Side-chain replacements in a nanobody against a bacterial DUF1841 protein

The site on this bacterial DUF1841 domain-containing protein posed a mixed chemical problem: a binder had to cover hydrophobic side chains on helices while accommodating nearby charges and a polar N-terminal loop. All structures and outcomes were computed, with no affinity measurements behind them.

Target: MKVNENLRNAIFEVIDNQINANDPVETAITLKRLMDEGYSEFEAKQFIGQALAVELFYVMKKKVPFNEARYIKNLKNLPKEPAET

Starting nanobody: EVQLLESGGGEVQPGGSLRLSCAASGFTIDGALMSWYRQAPGKQREWVSIIIGDDFMLYAESVKGRFTISRDNAKNTLYLQMSSLRAEDTAVYYCARLDPDDPNRLLYGDPDYWGQGTLVTVKP

Here is the predicted structure of the unmutated complex.
Amino acid sequence: MKVNENLRNAIFEVIDNQINANDPVETAITLKRLMDEGYSEFEAKQFIGQALAVELFYVMKKKVPFNEARYIKNLKNLPKEPAET
Amino acid sequence: EVQLLESGGGEVQPGGSLRLSCAASGFTIDGALMSWYRQAPGKQREWVSIIIGDDFMLYAESVKGRFTISRDNAKNTLYLQMSSLRAEDTAVYYCARLDPDDPNRLLYGDPDYWGQGTLVTVKP
């Protein structure tokens, strides 16, 4: 669907920016790890996007800051479903 | 009841600017996922921009650097500042609310409320 594809591409750009800036360093590490485990780059970015979506959801719904510690913890546990706590 | 009312559309020359407004009622926009979509004649409706909290503004590639999404919480109003307009920007522009229950709905959910739309025409 074109609508969802555009938003997904914008989310992938956020991930690419993290990798290019090496900030947090765990994003690039996680991408490499998932690809070493047999996922395609697209699949690995989809998993990373799930962890990112937790933070964006809570920023929007709960008006709290982006929780980098939770983001990093969730990145390390992928492809396990991201925790919201 | 939730209502979204767009305004600010009109005719403009290429390279011109317009600011679209979306007055929201029945809910507080600062706690919702607010977005702009557009539909050109004969085309499917497409996402343009989304604002998430205070710090995250995302744009479709076709409008990056030219459009700016913002909101005024005191007026309960969403904005789209459009500049460097091109003929391909001609469309009906819609304000939309997405109220996801969980993070996956943010990625894949559809808006639950739409405005009536405001027409933007960029002359050839």
């Amino acid at each position: 669907m074109k609508v969802n594809e555009n938003l997904r591409n914008a989310i992938f750009e956020v991930i690419d920016n993290q990798i290019n800036a090496n900030d947090p360093v765990e994003t690039a590490i996680t991408l490499k790890r998932l690809m070493d485990e047999g996922y395609s780059e697209f699949e690995a970015k989809q998993f990373i996007g799930q962890a990112l979506a937790v933070e964006l959801f809570y920023v929007m719904k709960k008006k709290v800051p982006f929780n980098e510690a939770r983001y990093i913890k969730n990145l390390k546990n992928l492809p396990k479903e991201p925790a919201e706590t | 009841e939730v209502q979204l009312l767009e305004s600010g559309g009109g005719e403009v020359q290429p390279g011109g600017s317009l600011r679209l407004s979306c007055a929201a009622s029945g809910f507080t926009i600062d706690g919702a996922l607010m977005s702009w979509y557009r539909q050109a004649p004969g085309k499917q409706r497409e996402w343009v921009s989304i604002i998430i909290g205070d710090d995250f503004m995302l744009y479709a590639e076709s409008v990056k650097g030219r459009f700016t999404i913002s909101r005024d919480n005191a007026k309960n109003t969403l904005y789209l500042q459009m500049s460097s307009l091109r003929a391909e920007d001609t469309a009906v522009y819609y304000c939309a609310r997405l109220d996801p229950d969980d993070p996956n709905r943010l990625l894949y959910g559809d808006p639950d409320y739409w405005g009536q739309g405001t027409l933007v025409t960029v002359k050839p």

Numbering ran sequentially along each chain, without an antibody scheme. Each candidate carried replacements in the binder and was compared with the best design so far, called the parent sequence.

P100Y/L106Y/D110I, all in CDR3, produced looser predicted binding than the parent sequence. Binder P100 had rested on target F57 and M60, and L106 on target L56 and F57, while D110 had no stable partner. The candidate could not be placed reliably; tyrosines may have been too bulky there.

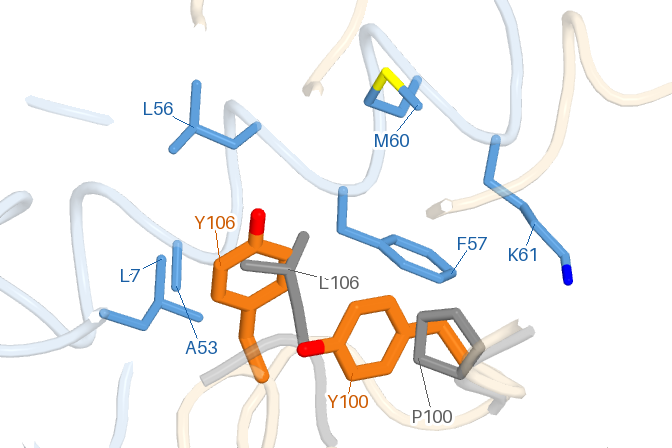
L106Y and P100Y near target L56, F57 and M60, with old side chains gray, new ones orange and target residues blue. Only one of the repeated predictions is pictured each time, with dashes for its possible hydrogen bonds; some don't hold up in repeat predictions, and the text doesn't count them.

With I52L/P100A/L106Y, the modelled complex seemed more loosely bound. The replaced residues had together covered target L56, F57 and M60. No dependable pose emerged, so disruption of this hydrophobic patch was only an inference.

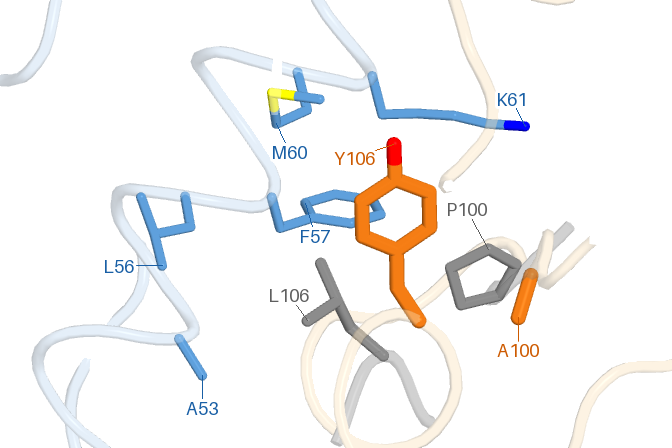
L106Y and P100A near target L56, F57 and M60.

With I50L/D99K/P100R/D102R in place, the target was predicted to be engaged far worse. Binder D99 had formed a salt bridge with target K61. The new positive charges plausibly repelled that lysine, although their placement was uncertain.

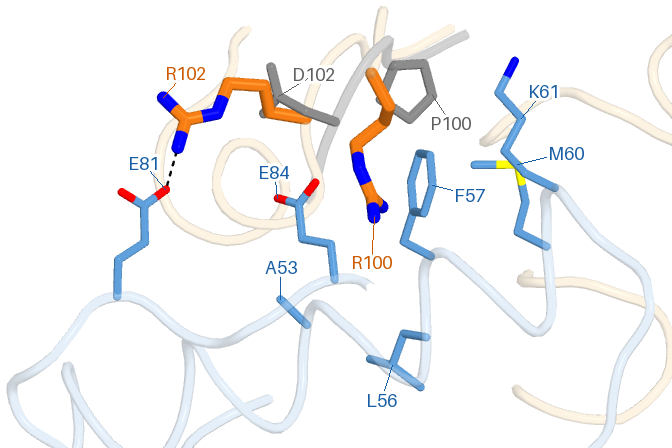
P100R and D102R near target F57, M60 and K61.

Predicted affinity for I52V/F56L/D110Y showed no real departure from the parent sequence, which was retained. Unlike the aspartate, Y110 reached target K2, E5 and N6. V52 kept its hydrophobic neighbours, but the new leucine only grazed target L56, so gains and losses may have cancelled.

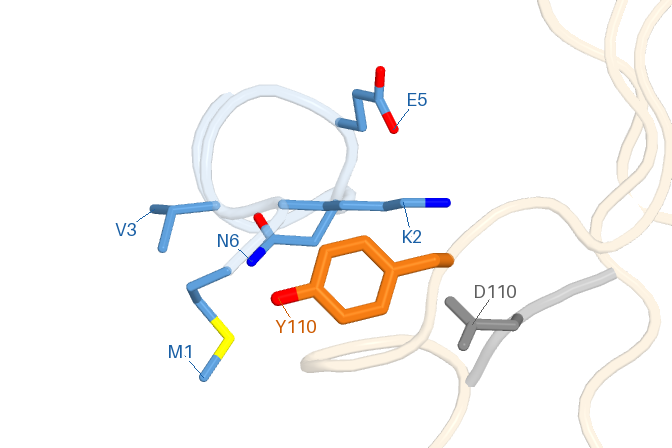
D110Y near target K2, E5 and N6.

D30E/F56Y/P100W/L106I produced looser computed binding. E30 preserved the salt bridge to target K63, and W100 spread over target L56, F57 and M60, while I106 met target A53 instead of L56 and F57. The binder shifted and its D99 lost target K61, possibly to accommodate the tryptophan.

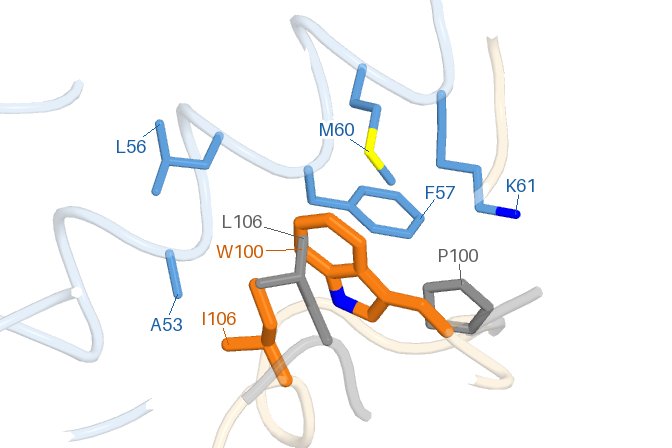
P100W and L106I near target A53, L56, F57 and M60.

With I50V/F56M/L58A/P103I, the modelled complex seemed about as tightly bound, and the parent sequence stood. Like the proline, I103 lay against target A53, V54, F57 and E84. M56 still met target L56, and V50 and A58 touched target A10, suggesting some tolerance for nonpolar exchanges.

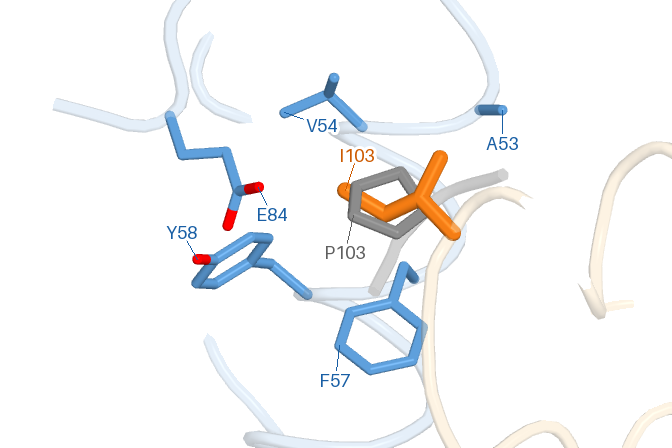
P103I near target A53, V54, F57 and E84.

With A32V/L58F/D102S in place, the target was predicted to be engaged better, and this candidate became the parent sequence. In CDR2, F58 kept the leucine's contact with target A10 and extended to V14, whereas V32 and S102 remained marginal. Wider coverage of the helix by the aromatic ring was a likely explanation, though L58F was not tested alone.

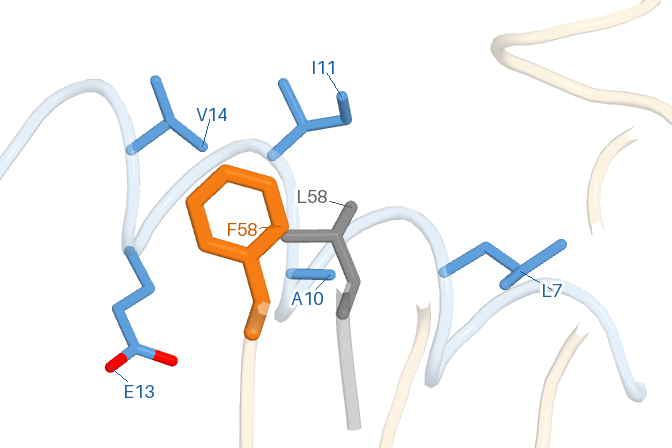
L58F near target A10 and V14.

Predicted affinity for R105E/L106I/G109N/P111L improved on the parent sequence, and all four replacements were carried forward. P111 had touched target V3; L111 instead met target N6 and L7 and formed a main-chain hydrogen bond with E5. Leucine has the backbone NH that proline lacks, which may have enabled this pairing. I106 traded target A53 and M60 for I11, N109 gave up the glycine's hydrogen bond to target N4, and position 105 still had no stable partner.

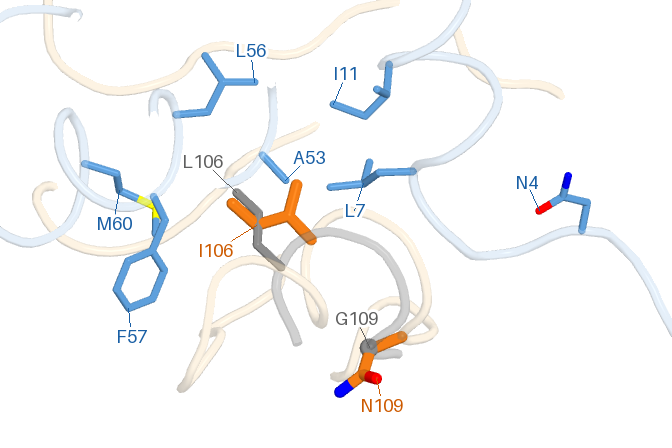
L106I and G109N near target N4, I11, L56 and F57.

D30Q/Y59R/L111R produced much looser predicted binding. Neutral Q30 could not sustain the salt bridge to target K63, and R111 lost the backbone bond to target E5 and only skimmed L7. Position 59 stayed peripheral. Either loss could have contributed, since a charge was removed beside a lysine and another introduced beside a leucine.

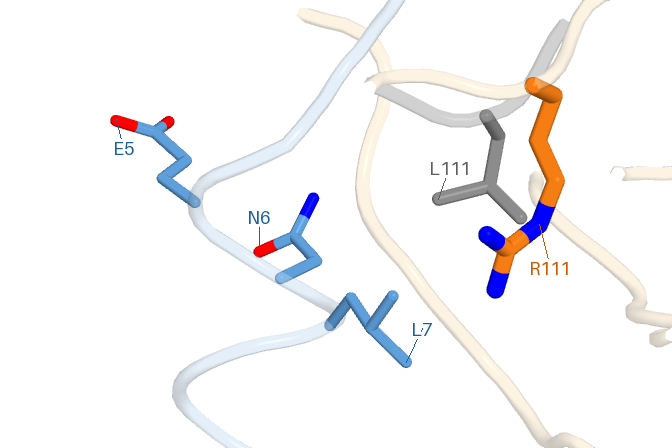
L111R near target E5, N6 and L7.

With I50Y/D101Y/L107S, the modelled complex seemed more loosely bound. Binder L107 had nestled among target R8, I11, G49 and Q50, a surface that serine was probably too small and polar to cover. In the shifted complex, S107 and Y50 made hydrogen bonds to target N4, apparently without compensating, and position 101 remained marginal.

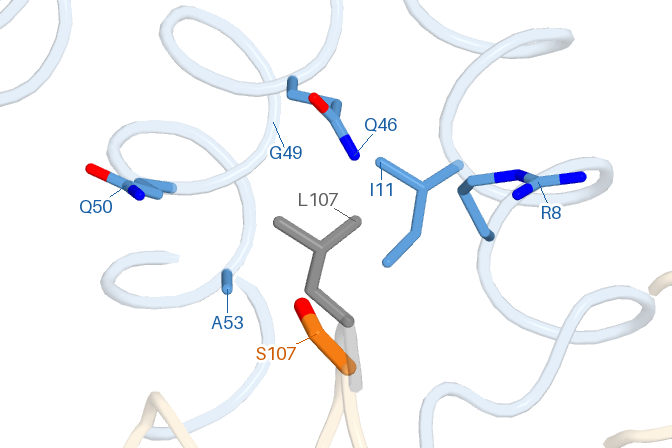
L107S near target R8, I11, G49 and Q50.

With D110Y alone in place, the target was predicted to be engaged better, and the replacement entered the parent sequence. The aspartate had lain against target E5, whereas the tyrosine covered both N4 and E5. The benefit plausibly came from removing an acid beside a glutamate and offering the loop a broad ring.

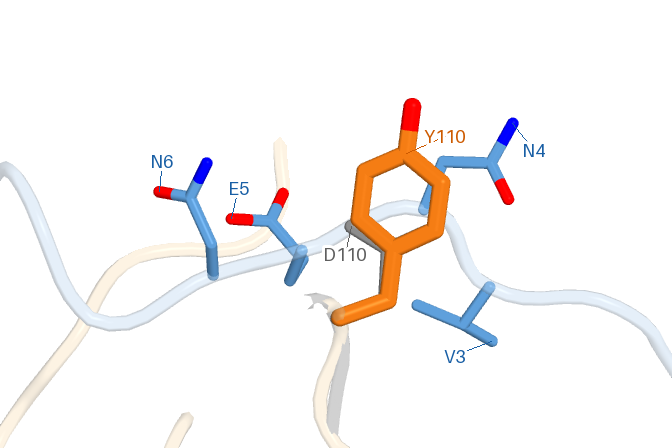
D110Y near target N4 and E5.

Predicted affinity for S102I/P103M/Y108V declined sharply. Binder P103 had sat against target A53, V54, F57 and E84, and Y108 had hydrogen-bonded to target Q50. A valine side chain cannot make that bond, and methionine lacks proline's rigidity, but without a trustworthy pose neither explanation could be checked.

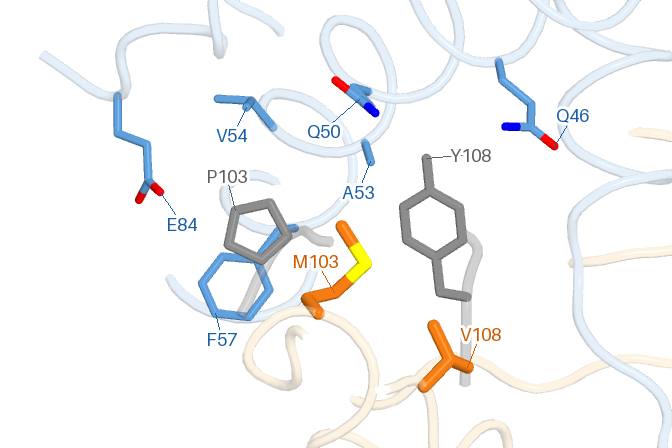
P103M and Y108V, laid onto the parent sequence's pose, near target Q50, A53 and F57.

G31E/I52Y/P103M/Y110N produced much looser computed binding. The backbone of binder G31 had hydrogen-bonded to target K61, I52 had touched target L56, and P103 and Y110 had covered helix and loop respectively. No reliable complex was obtained, leaving the individual effects unresolved.

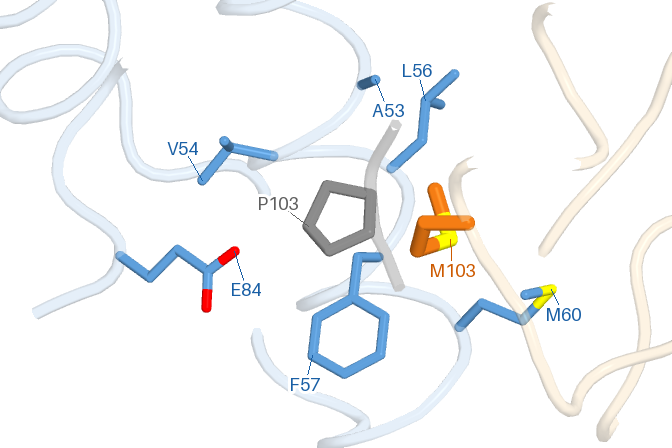
P103M near target A53, V54, F57 and E84.

With G31I/I50M/I52Y/S102Y, the modelled complex seemed far more loosely bound. I31 lost the backbone bond to target K61, and Y52 met target L7 and M60 instead of L56, while contacts at 50 and 102 changed little. The binder moved, separating its Y37 from target E5 and N6. Added bulk at 31 or 52 may have displaced it.

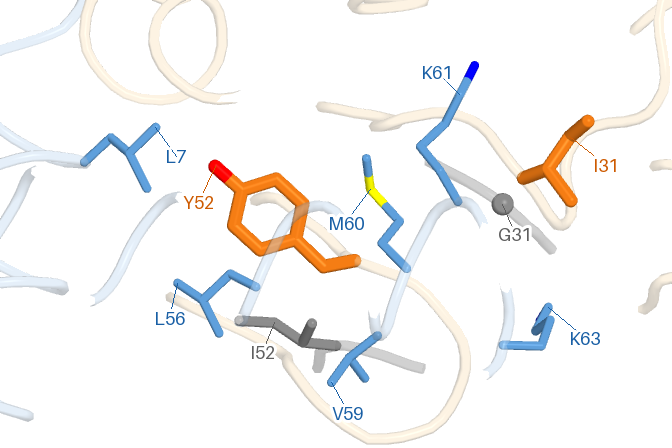
I52Y and G31I near target L7, L56, M60 and K61.

With L33V/G53R/L111I in place, the target was predicted to be engaged far worse. The shorter V33 kept target M60 but lost L7, R53 pressed against target V59, and the binder changed position. I111 held neither target E5 nor L7, perhaps because branching near the backbone hindered pairing, or because the other replacements moved the binder.

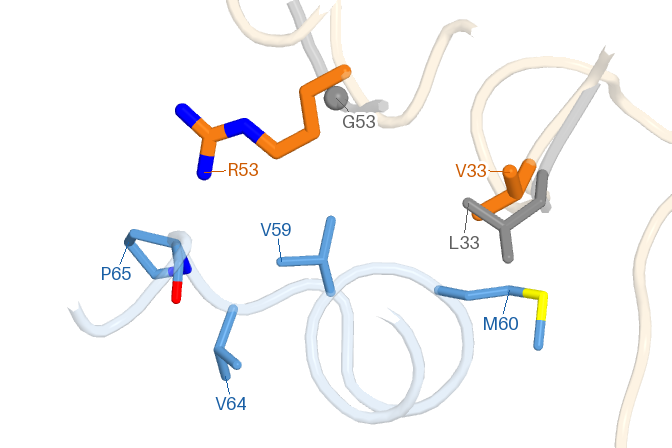
G53R and L33V near target V59 and M60, with the old binder laid onto the new pose.

Predicted affinity for L111F alone fell steeply from that of the parent sequence. The ring still touched target L7, but the main-chain bond to target E5 disappeared, as did binder Y37's hydrogen bond to target N6. Hydrophobicity therefore appeared insufficient here; leucine's shape probably let the target loop seat closely.

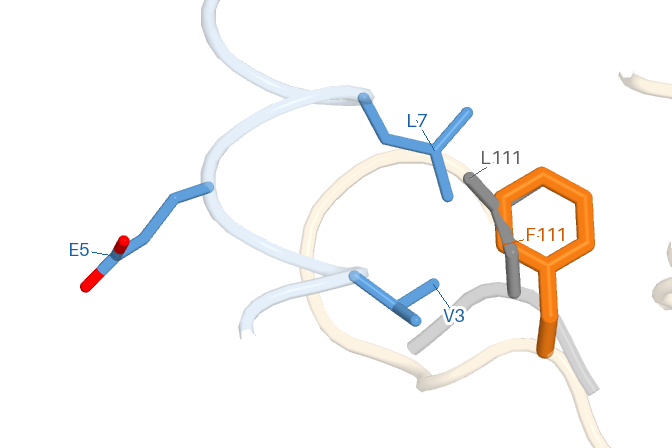
L111F near target V3, E5 and L7.

L33W/Y59H/P100Q/S102T produced much looser predicted binding. Binder L33 had spanned target L7 and M60, and P100 target F57 and M60, while the other two positions were peripheral. Crowding by tryptophan or burial of polar glutamine was conceivable, but the pose was too uncertain to tell.

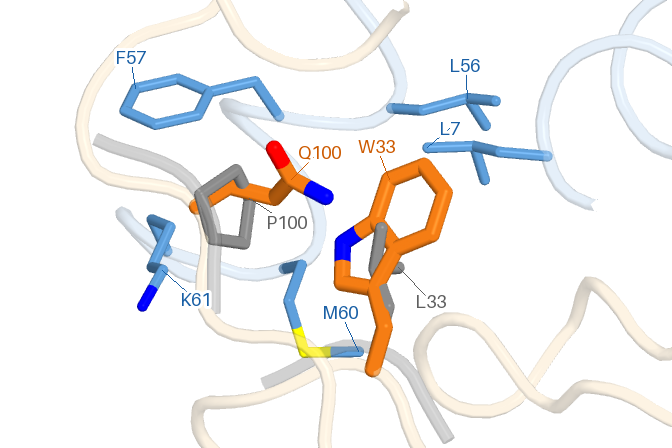
L33W and P100Q near target L7, F57 and M60.

With S102I, the modelled complex seemed about as tightly bound, and the replacement was not kept. Both side chains merely brushed target F57. This suggested that the earlier decline with S102I/P103M/Y108V owed more to the other two replacements.

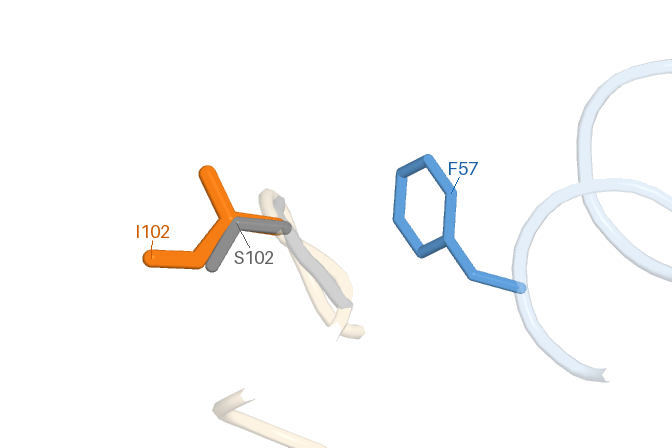
S102I near target F57.

The best design overall carried A32V/L58F/D102S/R105E/L106I/G109N/D110Y/P111L. It had a confidently modelled interface and was predicted to bind far better than the starting nanobody.

Final sequence: EVQLLESGGGEVQPGGSLRLSCAASGFTIDGVLMSWYRQAPGKQREWVSIIIGDDFMFYAESVKGRFTISRDNAKNTLYLQMSSLRAEDTAVYYCARLDPDSPNEILYNYLDYWGQGTLVTVKP

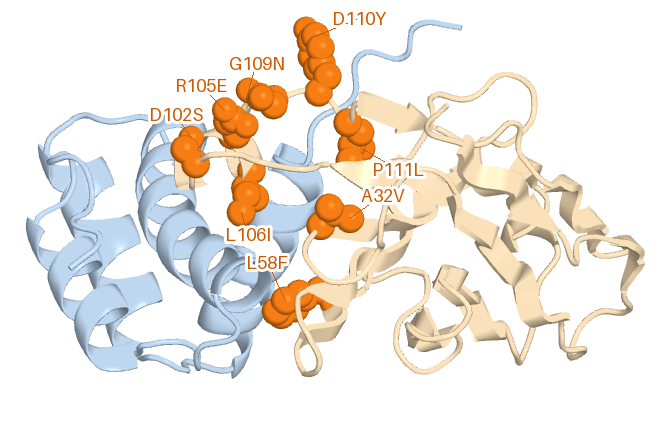
The final complex, with the target pale blue, the binder pale orange and side chains that differ from the start as orange spheres.

Overall, the predictions favored a binder that held the target's N-terminal loop while covering its hydrophobic helices. Single replacements gave the firmest support: tyrosine over aspartate at binder position 110, against target N4 and E5, and leucine over phenylalanine at 111, against target L7 with its backbone paired to E5. Combined replacements pointed less directly to an aromatic ring at 58 near target V14, aliphatic side chains at 33, 52, 106 and 107, proline at 100 and a compact nonpolar residue at 103. At the edges, they favored keeping acids at 30 and 99 opposite target K63 and K61, along with glycine at 31 and the hydrogen-bonding tyrosines at 37 and 108. Position 102 accepted serine or isoleucine. The predictions argued against replacing binder L111 and, less certainly, against replacing P100, adding bulk at 31, 33 or 52, shrinking L107, or placing positive charges near target K61.